Biochemist: The target is the transcription elongation factor GreA from Chloroflexota: MVEERMILTQVGYDKLNNELQNLQTELREVIEELGDTHDDEGVGDSAQYSLATERERLQERVDYLKHVLVTAEVVDHAPTDTVSVGNRITVEEKDGEVFSFDLISQAEIINGRRGVSNESPVGRALIGHKVGDKVKAETPDGMVKYIVLTIEEIPEE

The starting design is a 64-residue minibinder: MSESLFSILQKLVDSGDEKAVNEFLKELAKKYLPELSDKEVSKIIAMIGYYGLLNEIEKAMREQ

Folding the sequences together gives this model.
């Protein structure tokens, strides 16, 4: 299976790396808590099940972020001549409604950052386009059309 | 056997059956995000993708 690289800005990479460290700490705490509750028959059976489920969830998130961070292509700044990860995009929808969003990596979405995923139907359709382009995205609910109005860098915090 | 929702979703996505993926996520959303219509769920998938929606569903599961 050919692995596809995730493109991240340095800021995006650093944020995901910090989240990985937080998840590893949380995972360690849950593992310790499971050890502490394992002793007593009947006591905390529901709590042990909940902790084991949480351990599995945390482990999967940790494994995912490790993979993303190891394979990612890190760029200094997102270019703004074409739509790419790290851009703030303003579009006009078919009905004339104008709105803006941050195009970010799927890993960042999964870890709670607001934005549009680069792997979503809308994100995939927009990547590579220029200001003025008409873009069609095939979504679960049908075709959606956009006009790219602006491509900007996402402001630093 | 307790297969995580993430693992199940991954298998469905890998199978290439988008209808099955959409149906899986819509059924979960009906259970854990009942305030969202199927149309709203589809819009969320369109914007943040399958795994983004699953993350929101799992957050809602933990809050119940």
């Amino acid at each position: 299976m050919v692995e596809e690289r995730m493109i991240l800005t340095q800021v995006g990479y650093d944020k995901l790396n910090n989240e990985l460290q937080n998840l590893q700490t949380e995972l360690r705490e849950v593992i310790e808590e499971l050890g502490d509750t394992h002793d007593d028959e009947g006591v905390g059976d529901s709590a042990q099940y909940s902790l084991a489920t949480e351990r599995e969830r945390l482990q999967e998130r940790v494994d995912y972020l490790k993979h993303v961070l190891v394979t990612a292509e890190v760029v200094d700044h997102a270019p703004t001549d074409t739509v790419s990860v790290g851009n703030r995009i303003t579009v006009e929808e078919k009905d004339g409604e104008v709105f803006s969003f941050d195009l970010i990596s799927q890993a960042e979405i999964i870890n709670g950052r607001r934005g549009v995923s680069n792997e979503s139907p809308v994100g995939r359709a927009l990547i590579g386009h220029k200001v003025g382009d008409k873009v069609k995205a095939e979504t679960p609910d049908g075709m959606v059309k956009y006009i790219v109005l602006t491509i900007e860098e996402i402001p630093e915090e | 056997m307790s297969e995580s929702l993430f693992s199940i979703l991954q298998k469905l996505v890998d199978s290439g059956d988008e209808k099955a993926v959409n149906e899986f996520l819509k059924e979960l959303a009906k259970k854990y995000l009942p305030e969202l219509s199927d149309k709203e769920v589809s819009k969320i998938i369109a914007m943040i993708g399958y795994y983004g929606l699953l993350n929101e569903i799992e957050k809602a599961m933990r809050e119940q």

Where do they meet?

Structural biologist: The structures are computed, as is every change in binding, since a model judges predicted interfaces and nothing is measured. The binder's helix 3 lies against target loops around S117 and P140. Backbone atoms of binder A46 and M47 hydrogen-bond to target S117, S120 and V122, while the M47 side chain rests on target F99, V116 and V122. Binder I48 and Y51 cover the target helix bearing I109 and I110.

Biochemist: What does the first trial, M61→E in binder helix 4, do?

Structural biologist: Predicted affinity is essentially unchanged. Neither side chain keeps a contact with the target, so the starting design remains the incumbent, our running best.

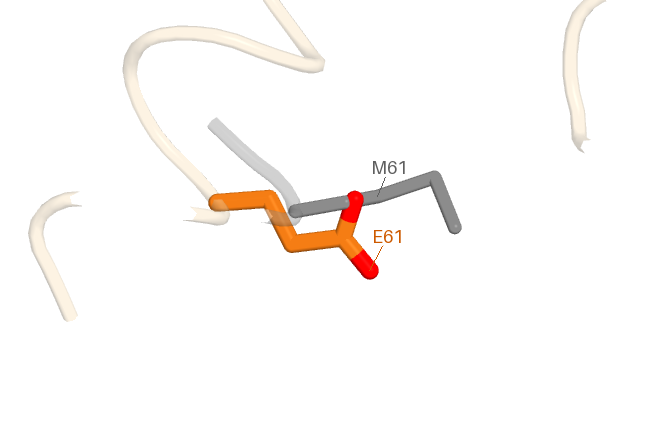
M61→E, with no target residue near enough to draw; close-ups show old side chains in gray, new ones in orange and target residues in blue. Here and below, any dashes link polar atoms that lie close in one sampled model; the text goes by what most predictions agree on, which may be fewer bonds.

Biochemist: And G49→R, in the loop after helix 3?

Structural biologist: That is a large predicted loss. Glycine only grazes target S120, and with arginine the complex cannot be placed reliably. There may be no room for a side chain.

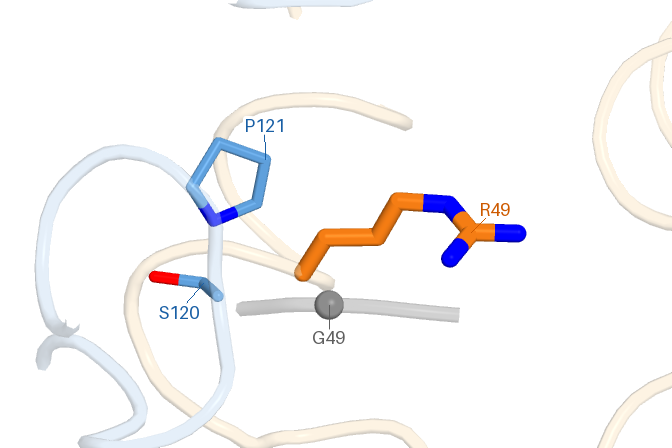
G49→R overlaid on the earlier pose, with target S120 and P121.

Biochemist: What about F6→Y in helix 1, with G52→A and E58→L in helix 4?

Structural biologist: The trio comes out behind in the prediction. The original residues brush target E60, I109 and R57 respectively. The variant's placement is uncertain, and no single swap can be blamed.

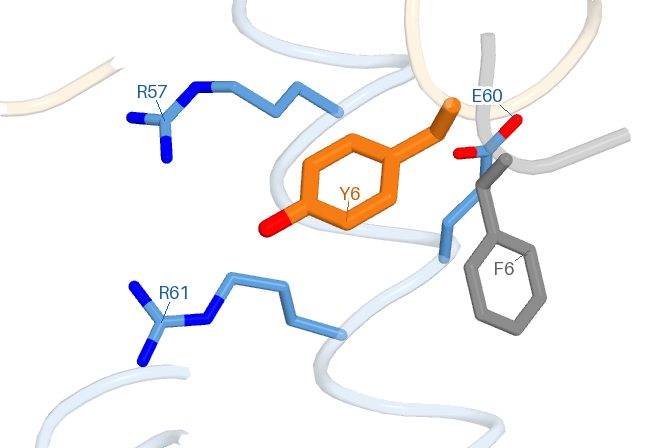
F6→Y with target R57, E60 and R61.

Biochemist: How does S42→W in helix 3 fare?

Structural biologist: It brings a predicted gain and becomes the incumbent. Both residues lie against target P140 and D141, but tryptophan probably covers more surface, and aromatic rings pair well with proline.

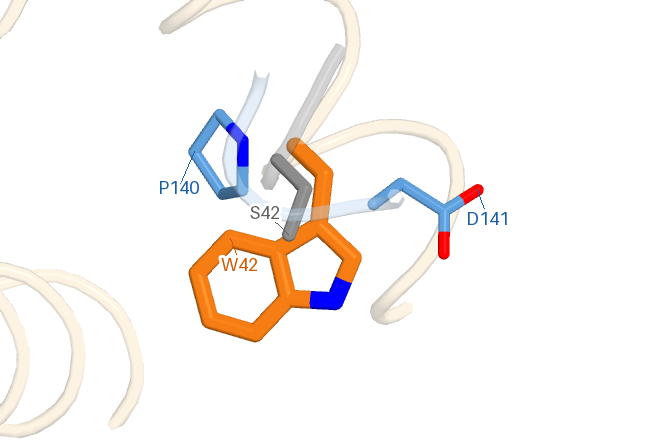
S42→W with target P140 and D141.

Biochemist: Suppose the loop takes G49→L.

Structural biologist: Predicted affinity is far lower. The light touch on target S120 gives way to an unresolved binding position. Since charged and nonpolar replacements both suffer, I infer that glycine's small size or backbone freedom matters.

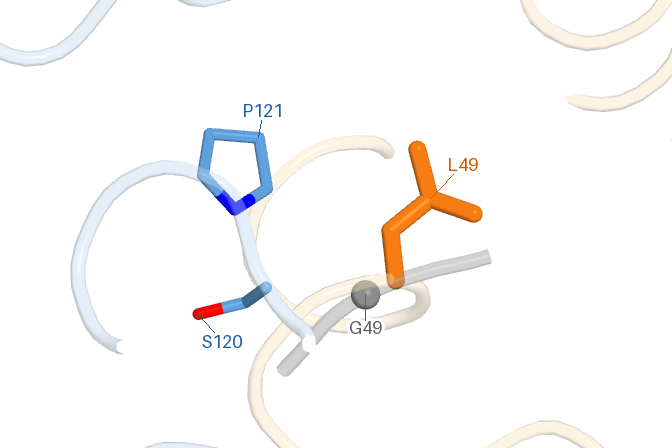
G49→L overlaid on the earlier pose, with target S120 and P121.

Biochemist: And N22→M in helix 2?

Structural biologist: This is expected to be a weaker binder. Asparagine and methionine both sit against target P140, so the contacts don't explain the drop.

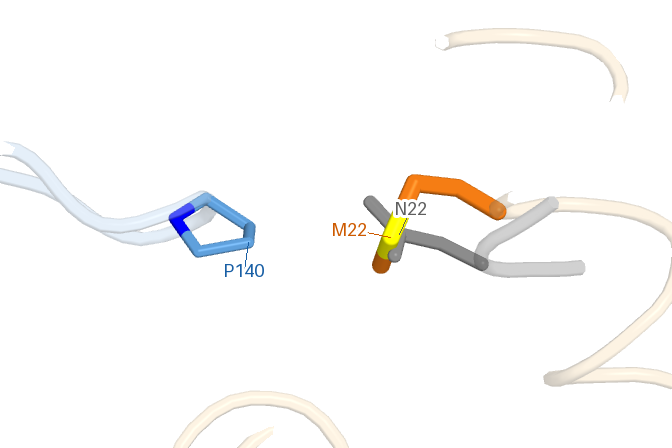
N22→M with target P140.

Biochemist: What happens with A46→V in helix 3?

Structural biologist: It falls far behind in the prediction. Alanine nestles against target T139 while its backbone bonds to target S120 and V122. Valine yields no trustworthy arrangement, perhaps because its branched side chain prevents that close approach.

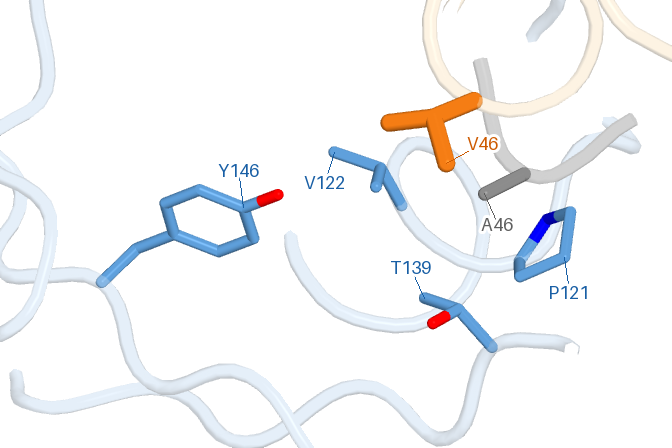
A46→V with target P121, V122, T139 and Y146.

Biochemist: Does S7→T in helix 1 matter?

Structural biologist: The prediction is level, and the incumbent stays. Either small hydroxyl residue merely skims target E60.

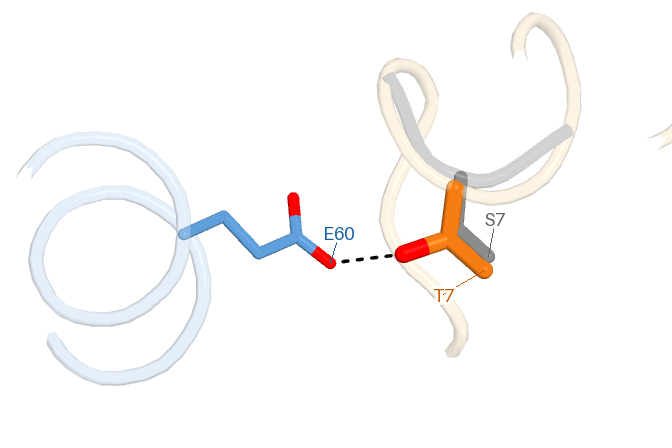
S7→T with target E60.

Biochemist: And S2→Y, in the opening loop?

Structural biologist: It ties by the score and is not kept. Serine grazes target Y49 and E56, whereas tyrosine settles against E56, so a fuller contact need not help.

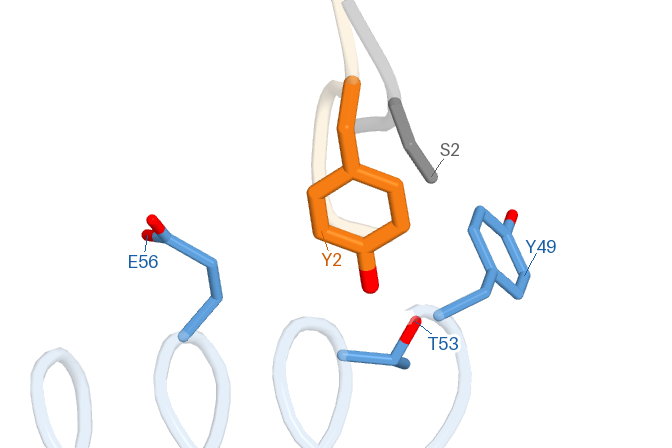
S2→Y with target Y49, T53 and E56.

Biochemist: What of I48→F, at the end of helix 3?

Structural biologist: Predicted affinity is lower. Isoleucine rests on target I109, but the ring lies against target G115 and V116 instead. Binder F6 picks up target I110 and binder M47 picks up target F101, while binder N55 loses its hydrogen bond to the backbone of I110. The bulkier residue seems to shift the fit.

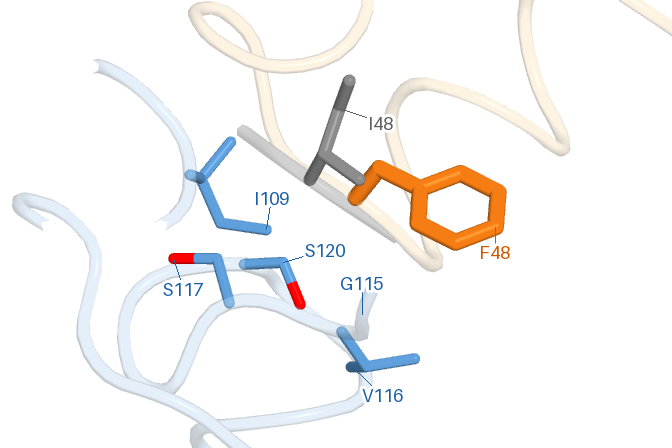
I48→F with target I109, G115, V116, S117 and S120.

Biochemist: Now take A46→G, I48→L and E58→Y together.

Structural biologist: The combination is inferior by the score. Glycine keeps the backbone bonds but loses target T139, leucine still meets target I109, and tyrosine brushes target E60 rather than R57. Binder K39 gains target D141, and binder N22 leaves target P140. Losing alanine's methyl could contribute, but nothing here isolates it.

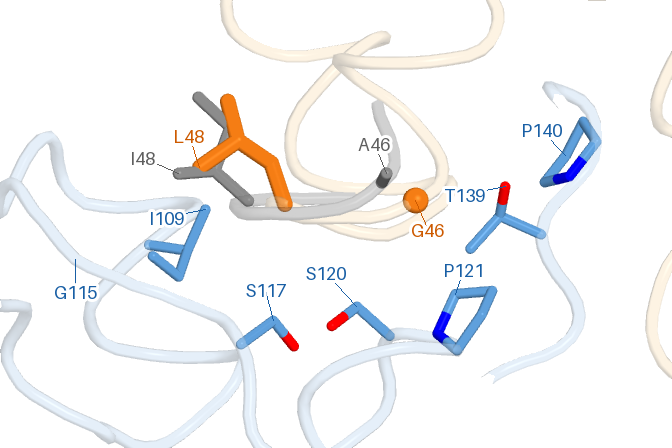
A46→G and I48→L with target I109, G115, S117, S120, P121, T139 and P140.

Biochemist: How about N55→T in helix 4?

Structural biologist: It comes out ahead in the prediction and is carried forward. Asparagine leans on target I110 and hydrogen-bonds to its backbone, while threonine only just reaches that residue. The contacts don't account for the gain, though evidently that bond is dispensable in the model.

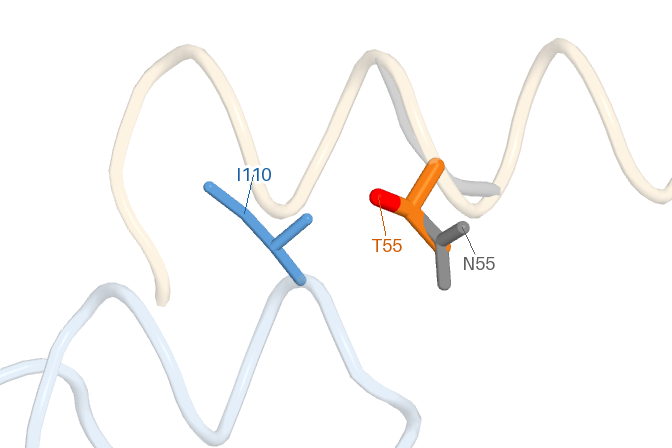
N55→T with target I110, the old binder overlaid on the new pose.

Biochemist: And F6→N in helix 1?

Structural biologist: It is expected to be a stronger binder, making it the new incumbent. Phenylalanine by now lies against target I110, whereas asparagine lightly touches target E60. A small polar group may suit that acidic neighbor, but this is conjecture.

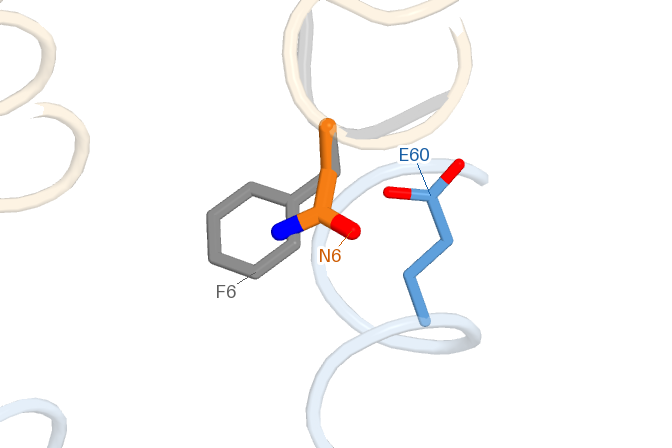
F6→N with target E60, the old binder overlaid on the new pose.

Biochemist: What about M1→S at the N-terminus, V21→A in helix 2 and M61→E in helix 4?

Structural biologist: Together they are superior by the score, and all three are kept. None has a lasting target contact before or after, so any effect is presumably indirect. M61→E alone was neutral in an earlier background, but the credit here cannot be divided.

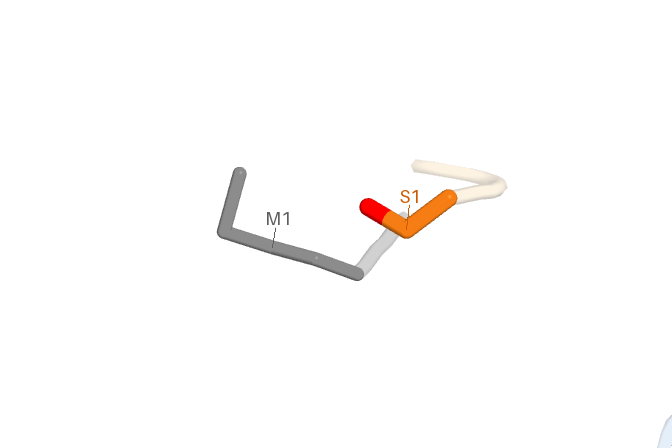
M1→S, with no target residue near enough to draw.

Biochemist: Next, E63→A near the C-terminus?

Structural biologist: Predicted affinity holds steady, so glutamate stays. Neither residue engages the target.

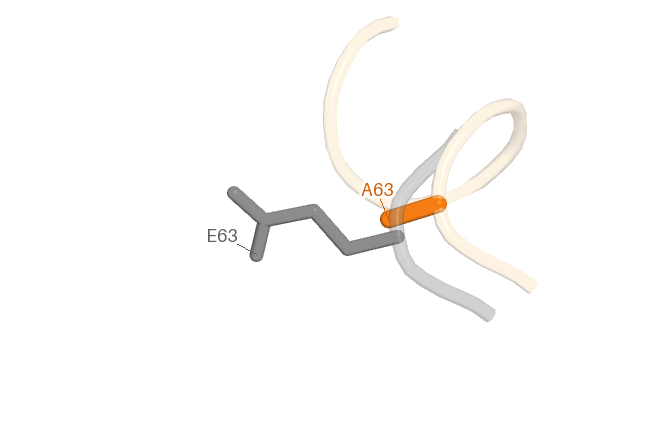
E63→A, with no target residue near enough to draw.

Biochemist: What does I48→N do in helix 3?

Structural biologist: It gives a predicted loss. Both residues contact target I109 and bond through their backbone to target Q106. A polar amide is probably a poorer partner for I109. Taken with the phenylalanine trial, this suggests that both shape and nonpolar character count.

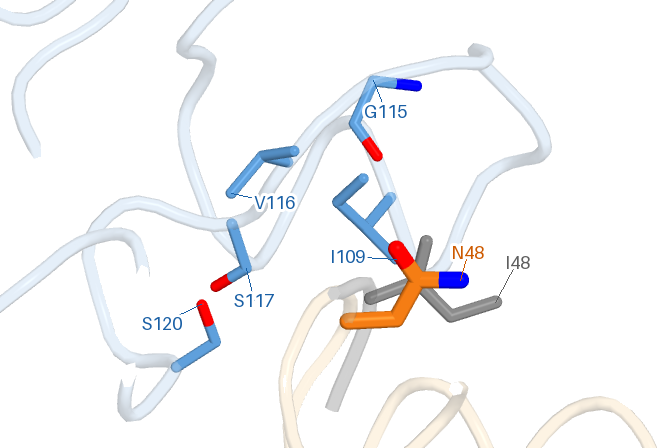
I48→N with target I109, G115, V116, S117 and S120.

Biochemist: And L5→P, at the start of helix 1?

Structural biologist: The prediction hardly moves, and leucine stays. Neither residue holds a target contact, and proline is often tolerated in a helix's first turn.

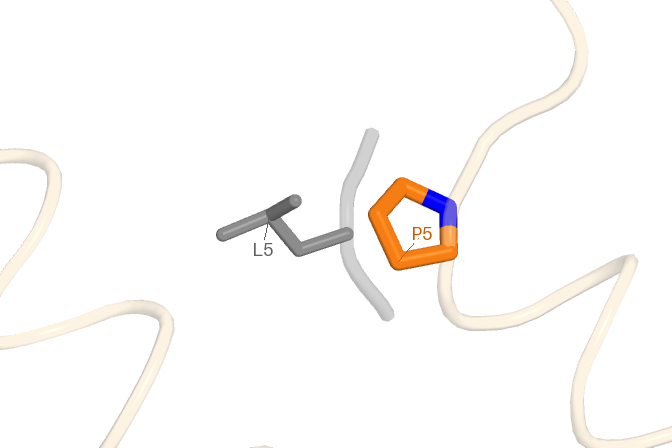
L5→P, with no target residue near enough to draw.

Biochemist: How does D38→S in helix 3 compare?

Structural biologist: It is a draw by the score, leaving the incumbent in place. The position has no stable target partner with or without its charge.

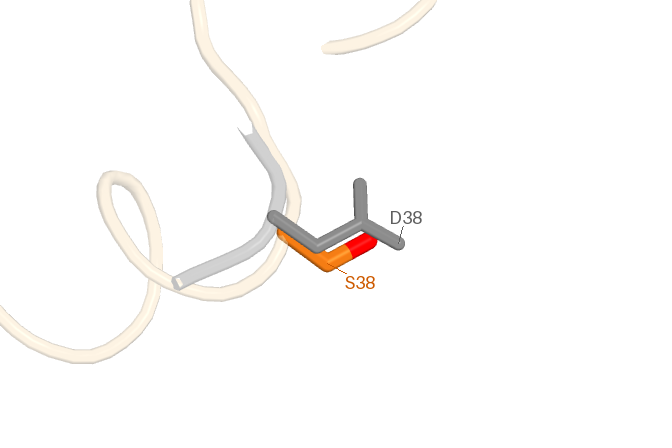
D38→S, with no target residue near enough to draw.

Biochemist: And the binder's E56→L, in helix 4?

Structural biologist: Binding is expected to be about the same, so the swap is dropped. Leucine finds no regular contact with the target, and glutamate has none either.

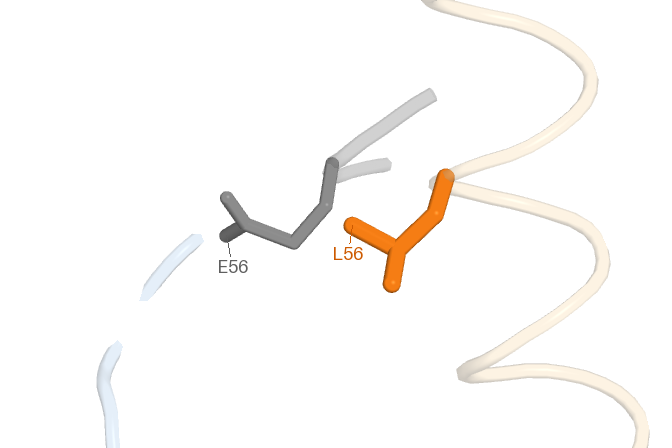
E56→L, with no target residue near enough to draw.

Biochemist: Which design is best overall?

Structural biologist: The one carrying M1→S, F6→N, V21→A, S42→W, N55→T and M61→E. It is far ahead of the start in predicted affinity, and its interface is modelled with confidence. Its sequence is: SSESLNSILQKLVDSGDEKAANEFLKELAKKYLPELSDKEVWKIIAMIGYYGLLTEIEKAEREQ

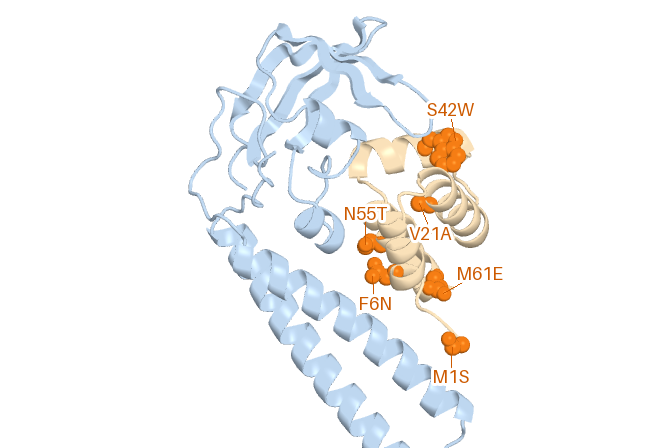
The final complex, with the target in pale blue, the binder in pale orange and side chains that differ from the start as orange spheres.

Biochemist: So what does this target want from a binder?

Structural biologist: The predictions favor a close backbone fit, with binder A46 and M47 hydrogen-bonding to target S117, S120 and V122. That goes with alanine at 46, glycine at 49 and a branched nonpolar isoleucine at 48, facing target I109. Target P140 suits a broad aromatic residue at binder position 42, alongside binder N22 and I45.

Binder M47 on target V116 and V122, Y51 on target I110, and S4 bonding to target E60 persist throughout the gains from start to finish, though no trial tests them. At the margins, the predictions prefer threonine at 55 and asparagine at 6.

They argue against added bulk at 46 or 49, a ring or an amide at 48, and methionine at 22. Single swaps at positions away from the target make little predicted difference.